A nanobody on an SH2 domain-containing protein: replacements at the interface, one step at a time

The target was an SH2 domain-containing protein from Asteroidea, the sea stars, and the sequence may be one domain of it: MAKEIPAWYFGKVTKDVAHERLAGTMSGTFLVRDNETSRGSYVISMNDNGMVVDYDIRKTGRTLKIRDRDFADLDALIGYYQKYPLDTITLDTPCSKEGMPSPPISPSWHK

The binder was a nanobody of 120 residues, which started out as: QVQLQESGGGLVQPGGSLRLSCAASGSSISGYNVGWYRQDPGKGRELVALIYTDGDTAYAGSVKGRFTISRDNAKNTVYLEMSSLKPEDTAVYYCNADTPPDSPVDDDFWGQGTQVTVSS

Co-folded model of the target and the binder:
């Protein structure tokens, strides 16, 4: 049965790309990407009041660990931090996945 | 070690269809989770579709219902069938093969990419 990739899951995206996509977004905008060097681990990248911060999600046996808390899977972990602050804020809005650059605003309003 | 080669890209009109292939060599693709990513110049890669070793699939919301990922282990190939193509689908498409998280081997391989251009 086909599933939808969660809106926040970006897969194999580098730190630099994640930070570029999150620059200029609203506070609480986030994405989850694969850890570049540790398979089965992930990174949350989030815009926190204008700064993009990274939070490591480490694979520990059959669970995922962030800070001092364990979760059964990525969905449970992300769902928790959409309700409870990770540091000062929650994971609010998944970052846009558009693969095309946004075109410039049409000059029609300029005439 | 696995080597990946994408093919099947090209120029197509809006509403058209294409079938991309990700042919593996060097070892069997059956032990890998395979993903298709797409990339515009100056942007990072966007995850489009996944097929897992057990045959389960997942799709980005922007392509669900229009794209189908499939695996043919006998041909050592993963496919991305794209229909109802839009100009927004224009990108270089890459396949990625990655071992499952519980595998003792940490393999991560990319193809060279194939260009898809959707334009009237």
């Amino acid at each position: 049965m086909a599933k939808e990739i969660p809106a926040w899951y970006f897969g194999k995206v580098t730190k630099d790309v994640a930070h570029e996509r999150l620059a200029g977004t609203m506070s609480g905008t986030f994405l989850v990407r694969d850890n570049e060097t540790s398979r089965g681990s992930y990174v949350i990248s989030m815009n926190d009041n204008g700064m993009v911060v990274d939070y490591d999600i480490r694979k520990t046996g059959r669970t995922l660990k962030i800070r001092d808390r364990d979760f059964a899977d990525l969905d449970a972990l992300i769902g928790y931090y959409q309700k409870y602050p990770l540091d000062t804020i929650t994971l609010d809005t998944p970052c846009s996945k558009e693969g095309m650059p946004s075109p410039p605003i049409s000059p029609s309003w300029h005439k | 070690q696995v080597q990946l080669q994408e093919s099947g890209g090209g120029l197509v009109q809006p509403g058209g269809s294409l079938r991309l292939s990700c042919a593996a060599s060097g070892s069997s693709i059956s032990g890998y989770n395979v993903g298709w990513y797409r990339q515009d110049p100056g942007k990072g890669r966007e995850l489009v579709a996944l097929i897992y070793t057990d045959g389960d699939t997942a799709y980005a919301g922007s392509v669900k219902g229009r794209f189908t990922i499939s695996r043919d282990n006998a041909k050592n190939t993963v496919y991305l069938e794209m229909s109802s193509l839009k100009p927004e689908d224009t990108a270089v498409y890459y396949c990625n093969a990655d071992t499952p998280p519980d595998s003792p081997v940490d393999d991560d391989f990319w193809g060279q990419g194939t260009q898809v251009t959707v334009s009237s």

Everything that follows, structures and outcomes alike, was computed by a structural model; the effects are likely, but none was verified by measurement.

In the starting model, the site ran along the target's early residues and across to Arg39. The binder's second loop lay against the near end: Leu50 rested on the target's Ile5, Ala58 on Lys3 and Tyr59 on Ala2, while the backbones of Thr57 and Tyr59 hydrogen-bonded to the target's backbone. The third loop faced two positive charges. Asp98 and Asp108 formed salt bridges with the target's Lys12, Asp106 formed one with Arg39, and Thr99 hydrogen-bonded to Arg39. From the framework, Tyr37 and Trp110 covered Lys12. Each step below was judged against the best design so far, which I'll call the reference.

Step one made three replacements in the third loop: aspartate in place of Pro101, alanine in place of Ser103 and leucine in place of Pro104. So here's the deal with that variant: it was predicted to bind the target about the same, and the reference stayed. Pro101 and Ser103 had each given Arg39 a backbone hydrogen bond, and both bonds were lost. Asp101 did bring a negative charge near Arg39, which may have offset some of that, but it made only slight contact.

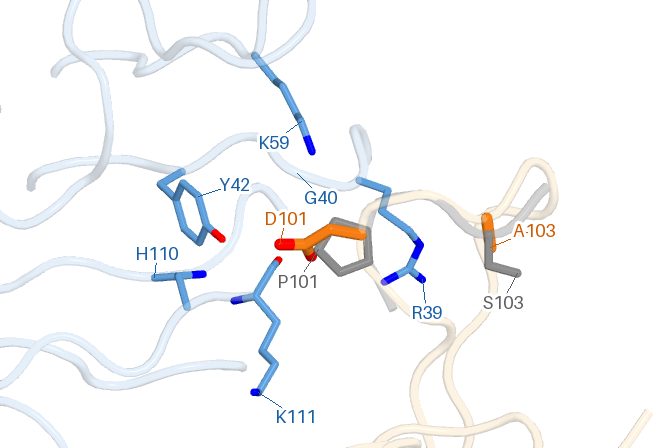
Aspartate in place of Pro101 and alanine in place of Ser103, with the old side chains gray, the new ones orange and target residues Arg39, Gly40, Tyr42, Lys59, His110 and Lys111 blue. These views use one predicted model apiece and draw its polar contacts as dashes; the text counts only contacts that most of the models share.

Step two put glutamate in place of Ala58, glutamine in place of Asp102 and phenylalanine in place of Asp108. If I had to sum up the trio in a word, it'd be worse, as a prediction, so the reference stayed. The model gave no trustworthy placement for the new side chains. What can be said is that phenylalanine removed the charge that had paired with Lys12, a plausible part of the loss.

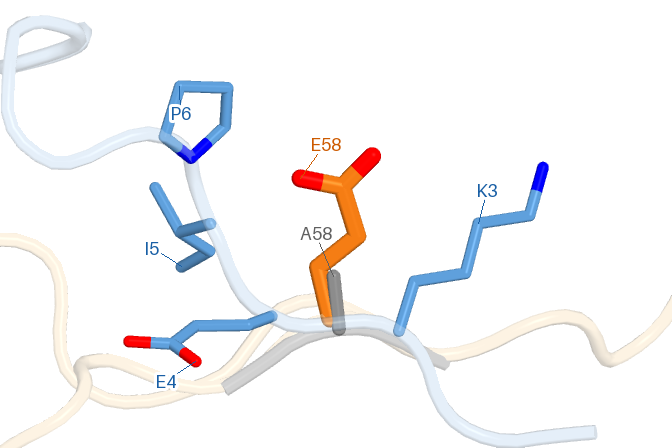
Glutamate in place of Ala58, laid onto the earlier design's pose, near target residues Lys3, Glu4, Ile5 and Pro6.

Step three paired phenylalanine in place of Leu50 with tyrosine in place of Asp102. Annotation for the binder: the pair was predicted to make it bind the target far worse, and it was dropped. Leu50 had sat on Ile5, while Asp102 had no steady target contact. The larger ring may have fitted poorly against Ile5, but the pose was unreliable and the two changes came together.

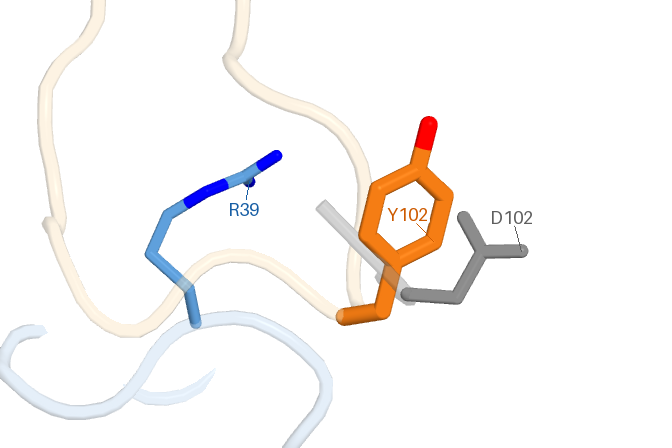
Tyrosine in place of Asp102, near target residue Arg39.

Step four kept phenylalanine in place of Leu50, and added glutamate in place of Asp56 and asparagine in place of Asp106. Relative to the reference, this set seemed to disfavor complex formation with the target, by the model's estimate, and it was not kept. Asparagine has no charge to offer Arg39, so the salt bridge from position 106 would have gone. With no dependable pose, the shares of the three stayed unknown.

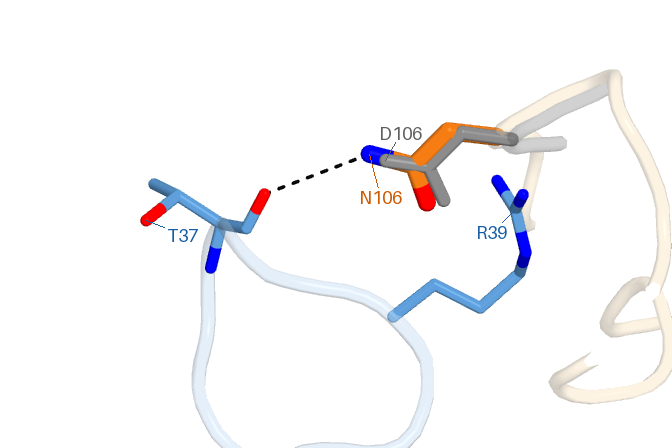
Asparagine in place of Asp106, near target residues Thr37 and Arg39.

Step five tested a single replacement, glycine in place of Leu50. So here's the deal with this variant: it was predicted to bind the target far worse, and the reference held. Glycine has no side chain to lay on Ile5, and losing that greasy contact is the likely reason, although the new pose was itself uncertain.

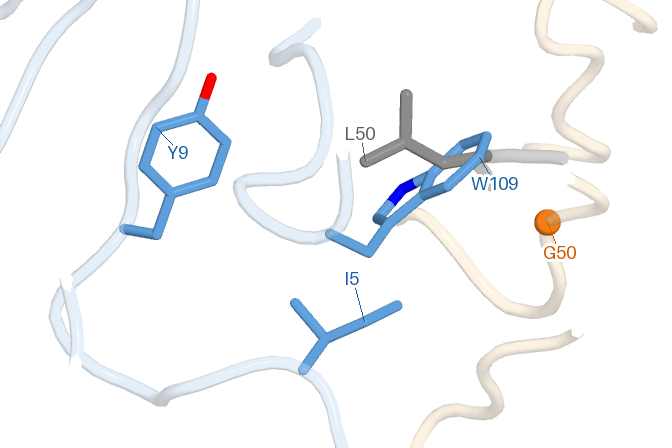
Glycine in place of Leu50, near target residues Ile5, Tyr9 and Trp109.

Step six combined isoleucine in place of Thr57, methionine in place of Tyr59 and phenylalanine in place of Asp108. If I had to sum it up in a word, it'd be worse, again as a prediction, and the reference stayed. The backbone bonds to Lys3 and Ile5 survived. Ile57 picked up contact with Ala2 just as Met59 lost it, and Phe108 still lay on Lys12 but without the salt bridge. That missing charge may have mattered, though nothing here isolates it.

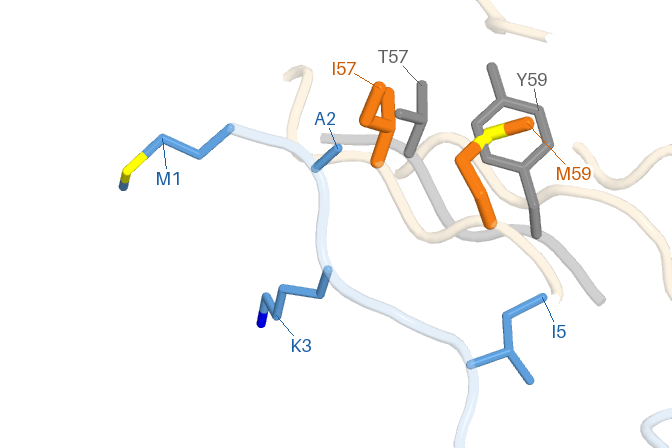
Methionine in place of Tyr59 and isoleucine in place of Thr57, near target residues Met1, Ala2, Lys3 and Ile5.

Step seven brought glutamine in place of Ala58 and tryptophan in place of Asp102. Annotation for the binder: the two together were predicted to make it bind the target far worse, so neither was carried forward. Small Ala58 had lain against Lys3, and a longer polar chain may have crowded that spot. The model could not place the new side chains reliably.

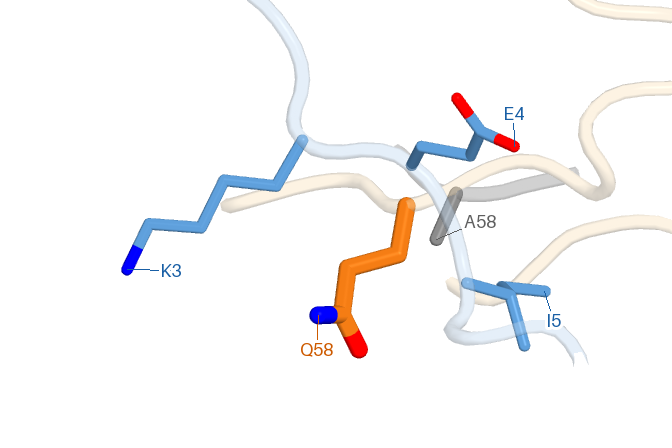
Glutamine in place of Ala58, near target residues Lys3, Glu4 and Ile5.

Step eight set glutamine in place of Asp98 and threonine in place of Asp102. Relative to the reference, the pair seemed to disfavor complex formation strongly, in the model's view, and the reference stayed. Asp98 had paired with Lys12, and neutral glutamine cannot. It had also sat near the target's own Asp34, a like charge, so the balance was not obvious, and the pose was again unresolved.

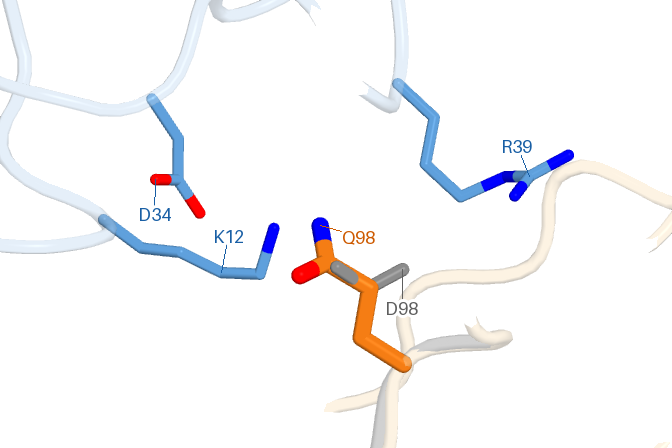
Glutamine in place of Asp98, laid onto the earlier design's pose, near target residues Lys12, Asp34 and Arg39.

Step nine returned to that position alone, with asparagine in place of Asp98. So here's the deal with it: it was predicted to bind the target about the same, and the reference was left as it was. Asn98 still touched Lys12 but gave up the salt bridge, and the binder shifted somewhat. Relief from the like charge of Asp34 may have made up for the lost pairing.

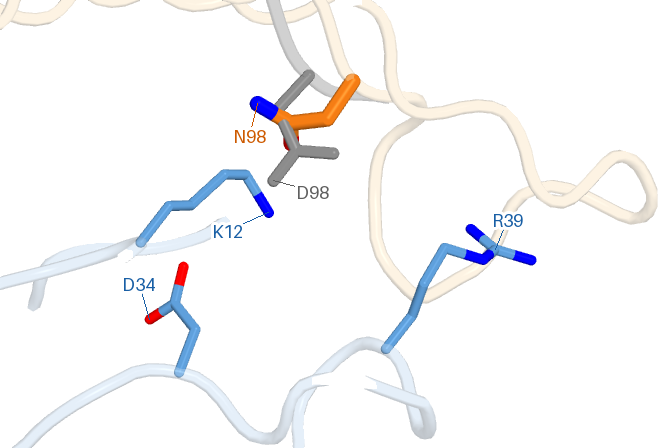
Asparagine in place of Asp98, near target residues Lys12, Asp34 and Arg39.

Step ten made one replacement, arginine in place of Asp106. If I had to sum it up in a word, it'd be better, by prediction, and Arg106 joined the reference. On its face this is odd, because an arginine now lay against the target's Arg39 and the old salt bridge was gone. But the pose shifted, and the binder's Asp98 formed a salt bridge with Arg39 instead, which may have compensated.

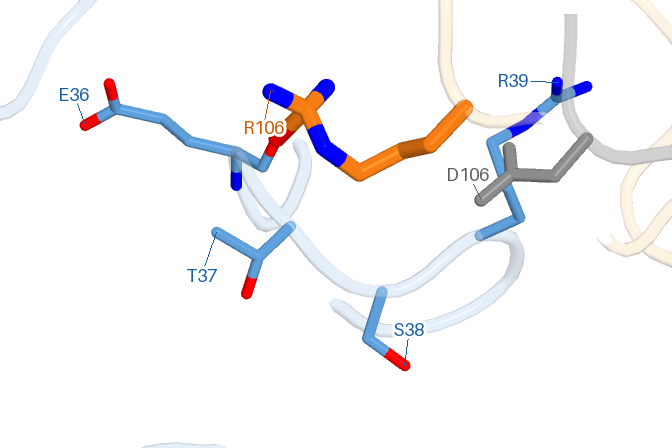
Arginine in place of Asp106, near target residues Glu36, Thr37, Ser38 and Arg39.

Step eleven, built on Arg106, put tryptophan in place of Asp108. Annotation for the binder: this was predicted to make it bind the target worse, so Asp108 was retained. Trp108 covered Lys12, as the aspartate had, and reached nothing more. With the negative charge removed, Arg106 was left close to Lys12, like facing like, which probably didn't help.

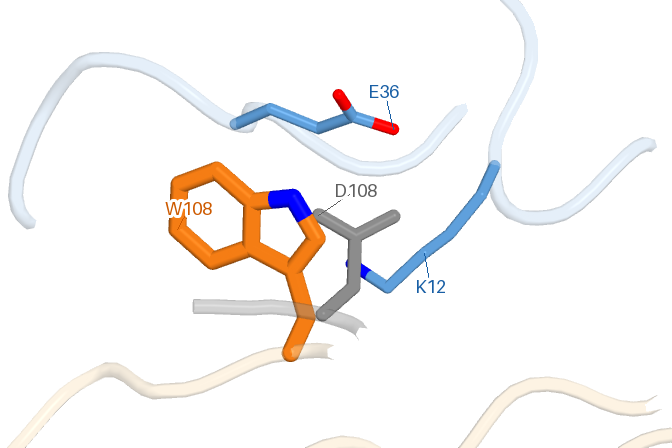
Tryptophan in place of Asp108, near target residues Lys12 and Glu36.

Step twelve repeated that tryptophan in place of Asp108 and added alanine in place of Thr57. Relative to the reference, the pair seemed to disfavor complex formation, as modelled, and it was set aside. Ala57 kept the backbone bond to Lys3, since that bond doesn't use the side chain. Trp108 now touched both Lys12 and Arg39, two positive residues that had lost a negative neighbor.

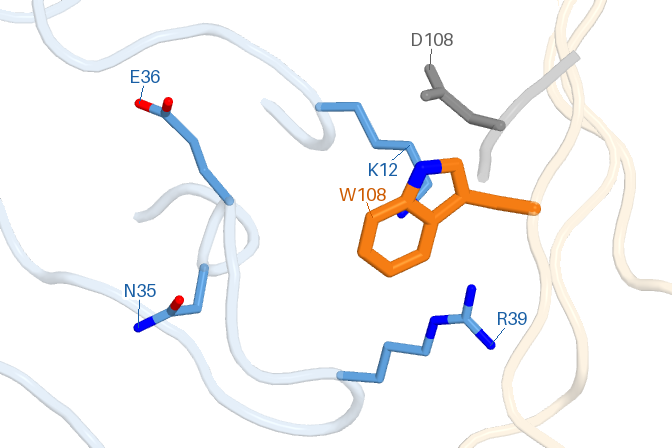
Tryptophan in place of Asp108, near target residues Lys12, Asn35, Glu36 and Arg39.

Step thirteen placed tryptophan in place of Ala58 and glutamine in place of Arg106. So here's the deal with the double variant: it was predicted to bind the target far worse, and the reference stayed. A bulky ring where alanine had lain on Lys3 may have been too large, but no reliable pose emerged and the two effects can't be separated.

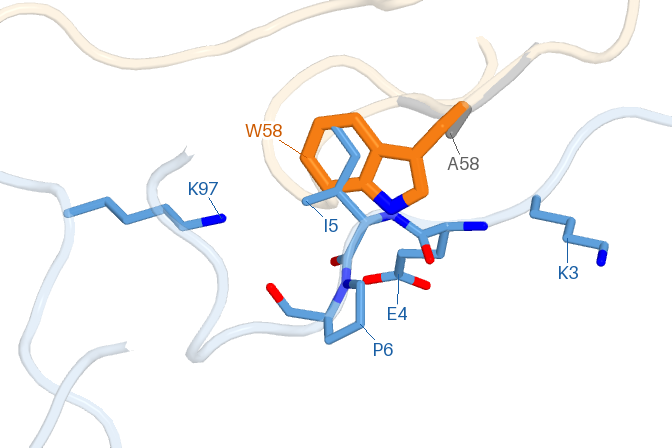
Tryptophan in place of Ala58, laid onto the earlier design's pose, near target residues Lys3, Glu4, Ile5, Pro6 and Lys97.

Step fourteen joined serine in place of Thr53 with leucine in place of Tyr59. If I had to sum up the pair in a word, it'd be better, as predicted, and both entered the reference. Residue 53 touched no target residue before or after. Leu59 kept the contact with Ala2 and the backbone bonds to Lys3 and Ile5, while the framework's Trp110 gained contact with the target's Trp109. This step alone couldn't say which replacement counted.

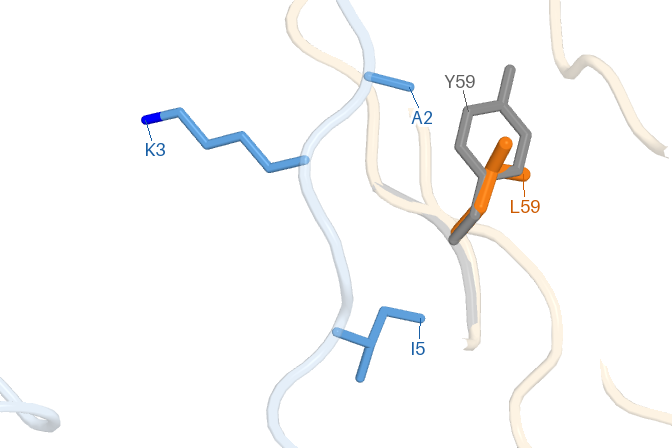
Leucine in place of Tyr59, near target residues Ala2, Lys3 and Ile5.

Step fifteen reversed half of it, with tyrosine in place of Leu59 and Ser53 kept. Annotation for the binder: this was predicted to make it bind the target far worse, so Leu59 stayed. That isolates a benefit of leucine at 59. The direct contacts were the same for both, so they don't explain the gap; leucine's wholly nonpolar side chain may simply suit Ala2 better.

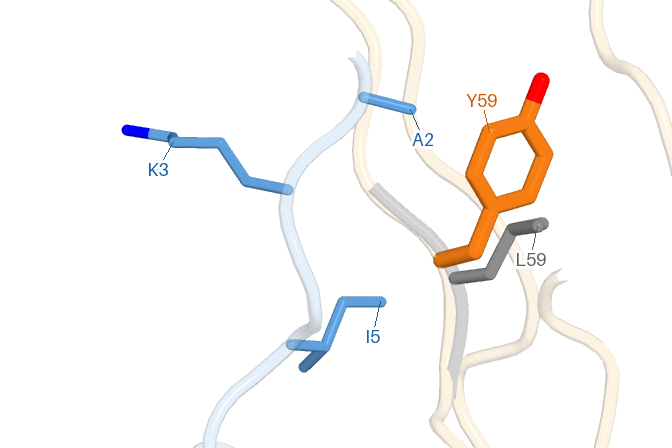
Tyrosine in place of Leu59, near target residues Ala2, Lys3 and Ile5.

Step sixteen tried threonine in place of Leu50. Relative to the reference, it seemed to disfavor complex formation, again by computation, and Leu50 stayed. Threonine is shorter and more polar, and it only grazed Ile5, which fits the loss.

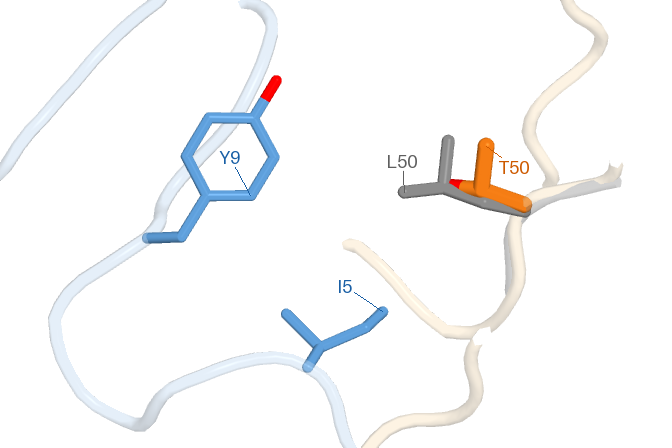
Threonine in place of Leu50, near target residues Ile5 and Tyr9.

Step seventeen combined alanine in place of Thr57, tryptophan in place of Asp108 and leucine in place of Phe109. So here's the deal with this variant: it was predicted to bind the target better, and all three entered the reference. Trp108 now spread over Lys12, Val13, Thr14, Asp34 and Glu36, and Leu50 added contact with Tyr9. That broader coverage may have outweighed the lost salt bridge to Lys12. Leu109 touched no target residue, and its share is unproven.

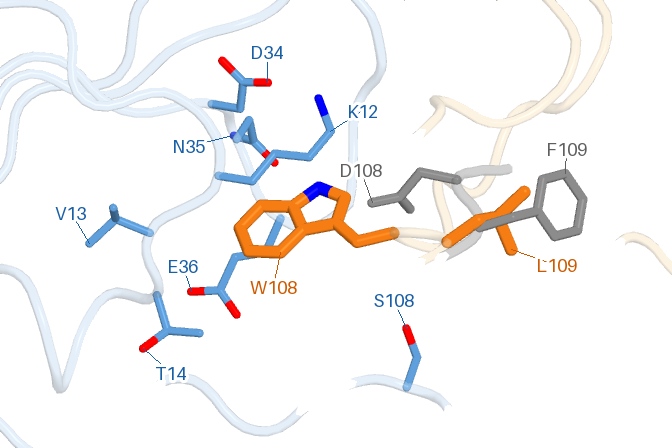
Tryptophan in place of Asp108 and leucine in place of Phe109, near target residues Lys12, Val13, Thr14, Asp34, Asn35, Glu36 and Ser108.

Step eighteen changed the first loop, with serine in place of Tyr32. If I had to sum it up in a word, it'd be better, as a prediction, and Ser32 joined the reference. Neither side chain had a steady target contact, and the only listed change was that Pro101 no longer lay on Arg39. The contacts don't explain the gain.

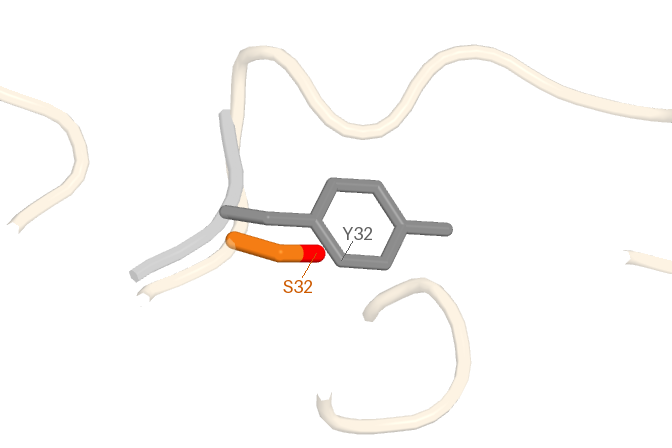
Serine in place of Tyr32, with no target residue close enough to be drawn.

That left the overall best design, predicted to bind far better than the start, with Ser32, Ser53, Ala57, Leu59, Arg106, Trp108 and Leu109: QVQLQESGGGLVQPGGSLRLSCAASGSSISGSNVGWYRQDPGKGRELVALIYSDGDAALAGSVKGRFTISRDNAKNTVYLEMSSLKPEDTAVYYCNADTPPDSPVRDWLWGQGTQVTVSS

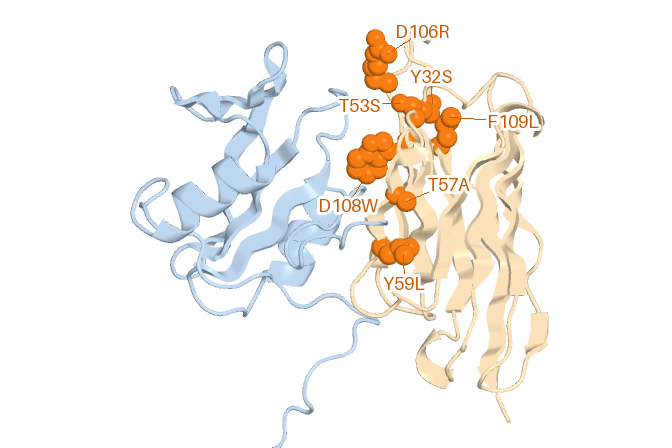
The whole final complex, with the target pale blue, the binder pale orange and the side chains that differ from the start as orange spheres.

So what did this target want, as far as the predictions go? Against Ala2, Ile5 and Tyr9, they favored greasy side chains of moderate size. Leu50 was best kept: glycine and threonine each lost ground alone, and phenylalanine did so in company. Leucine beat tyrosine at 59 in a direct comparison. At 58, small alanine looked safest, since glutamate, glutamine and tryptophan all came with losses, though never tested alone. At 57 the backbone bond to Lys3 mattered more visibly than the side chain, as it survived every replacement there.

Around Lys12 and Arg39, the final model used Asp98 for salt bridges to both, Thr99 for hydrogen bonds to Arg39, and Tyr37, Asn96 and Trp110 on Lys12. Asparagine at 98 was tolerated early on, so that charge is useful rather than proven essential. Arginine was favored at 106, where it finally lay on Thr37. At 108, an aromatic side chain is best avoided unless it can spread beyond Lys12: phenylalanine came with losses and tryptophan lost twice, before tryptophan appeared in a winning set with Leu109 and a changed second loop. Replacing Asp102 never coincided with a gain, but it was never tested alone. And Ser32 is a reminder that a residue away from the interface can shift a prediction for reasons the contacts don't show.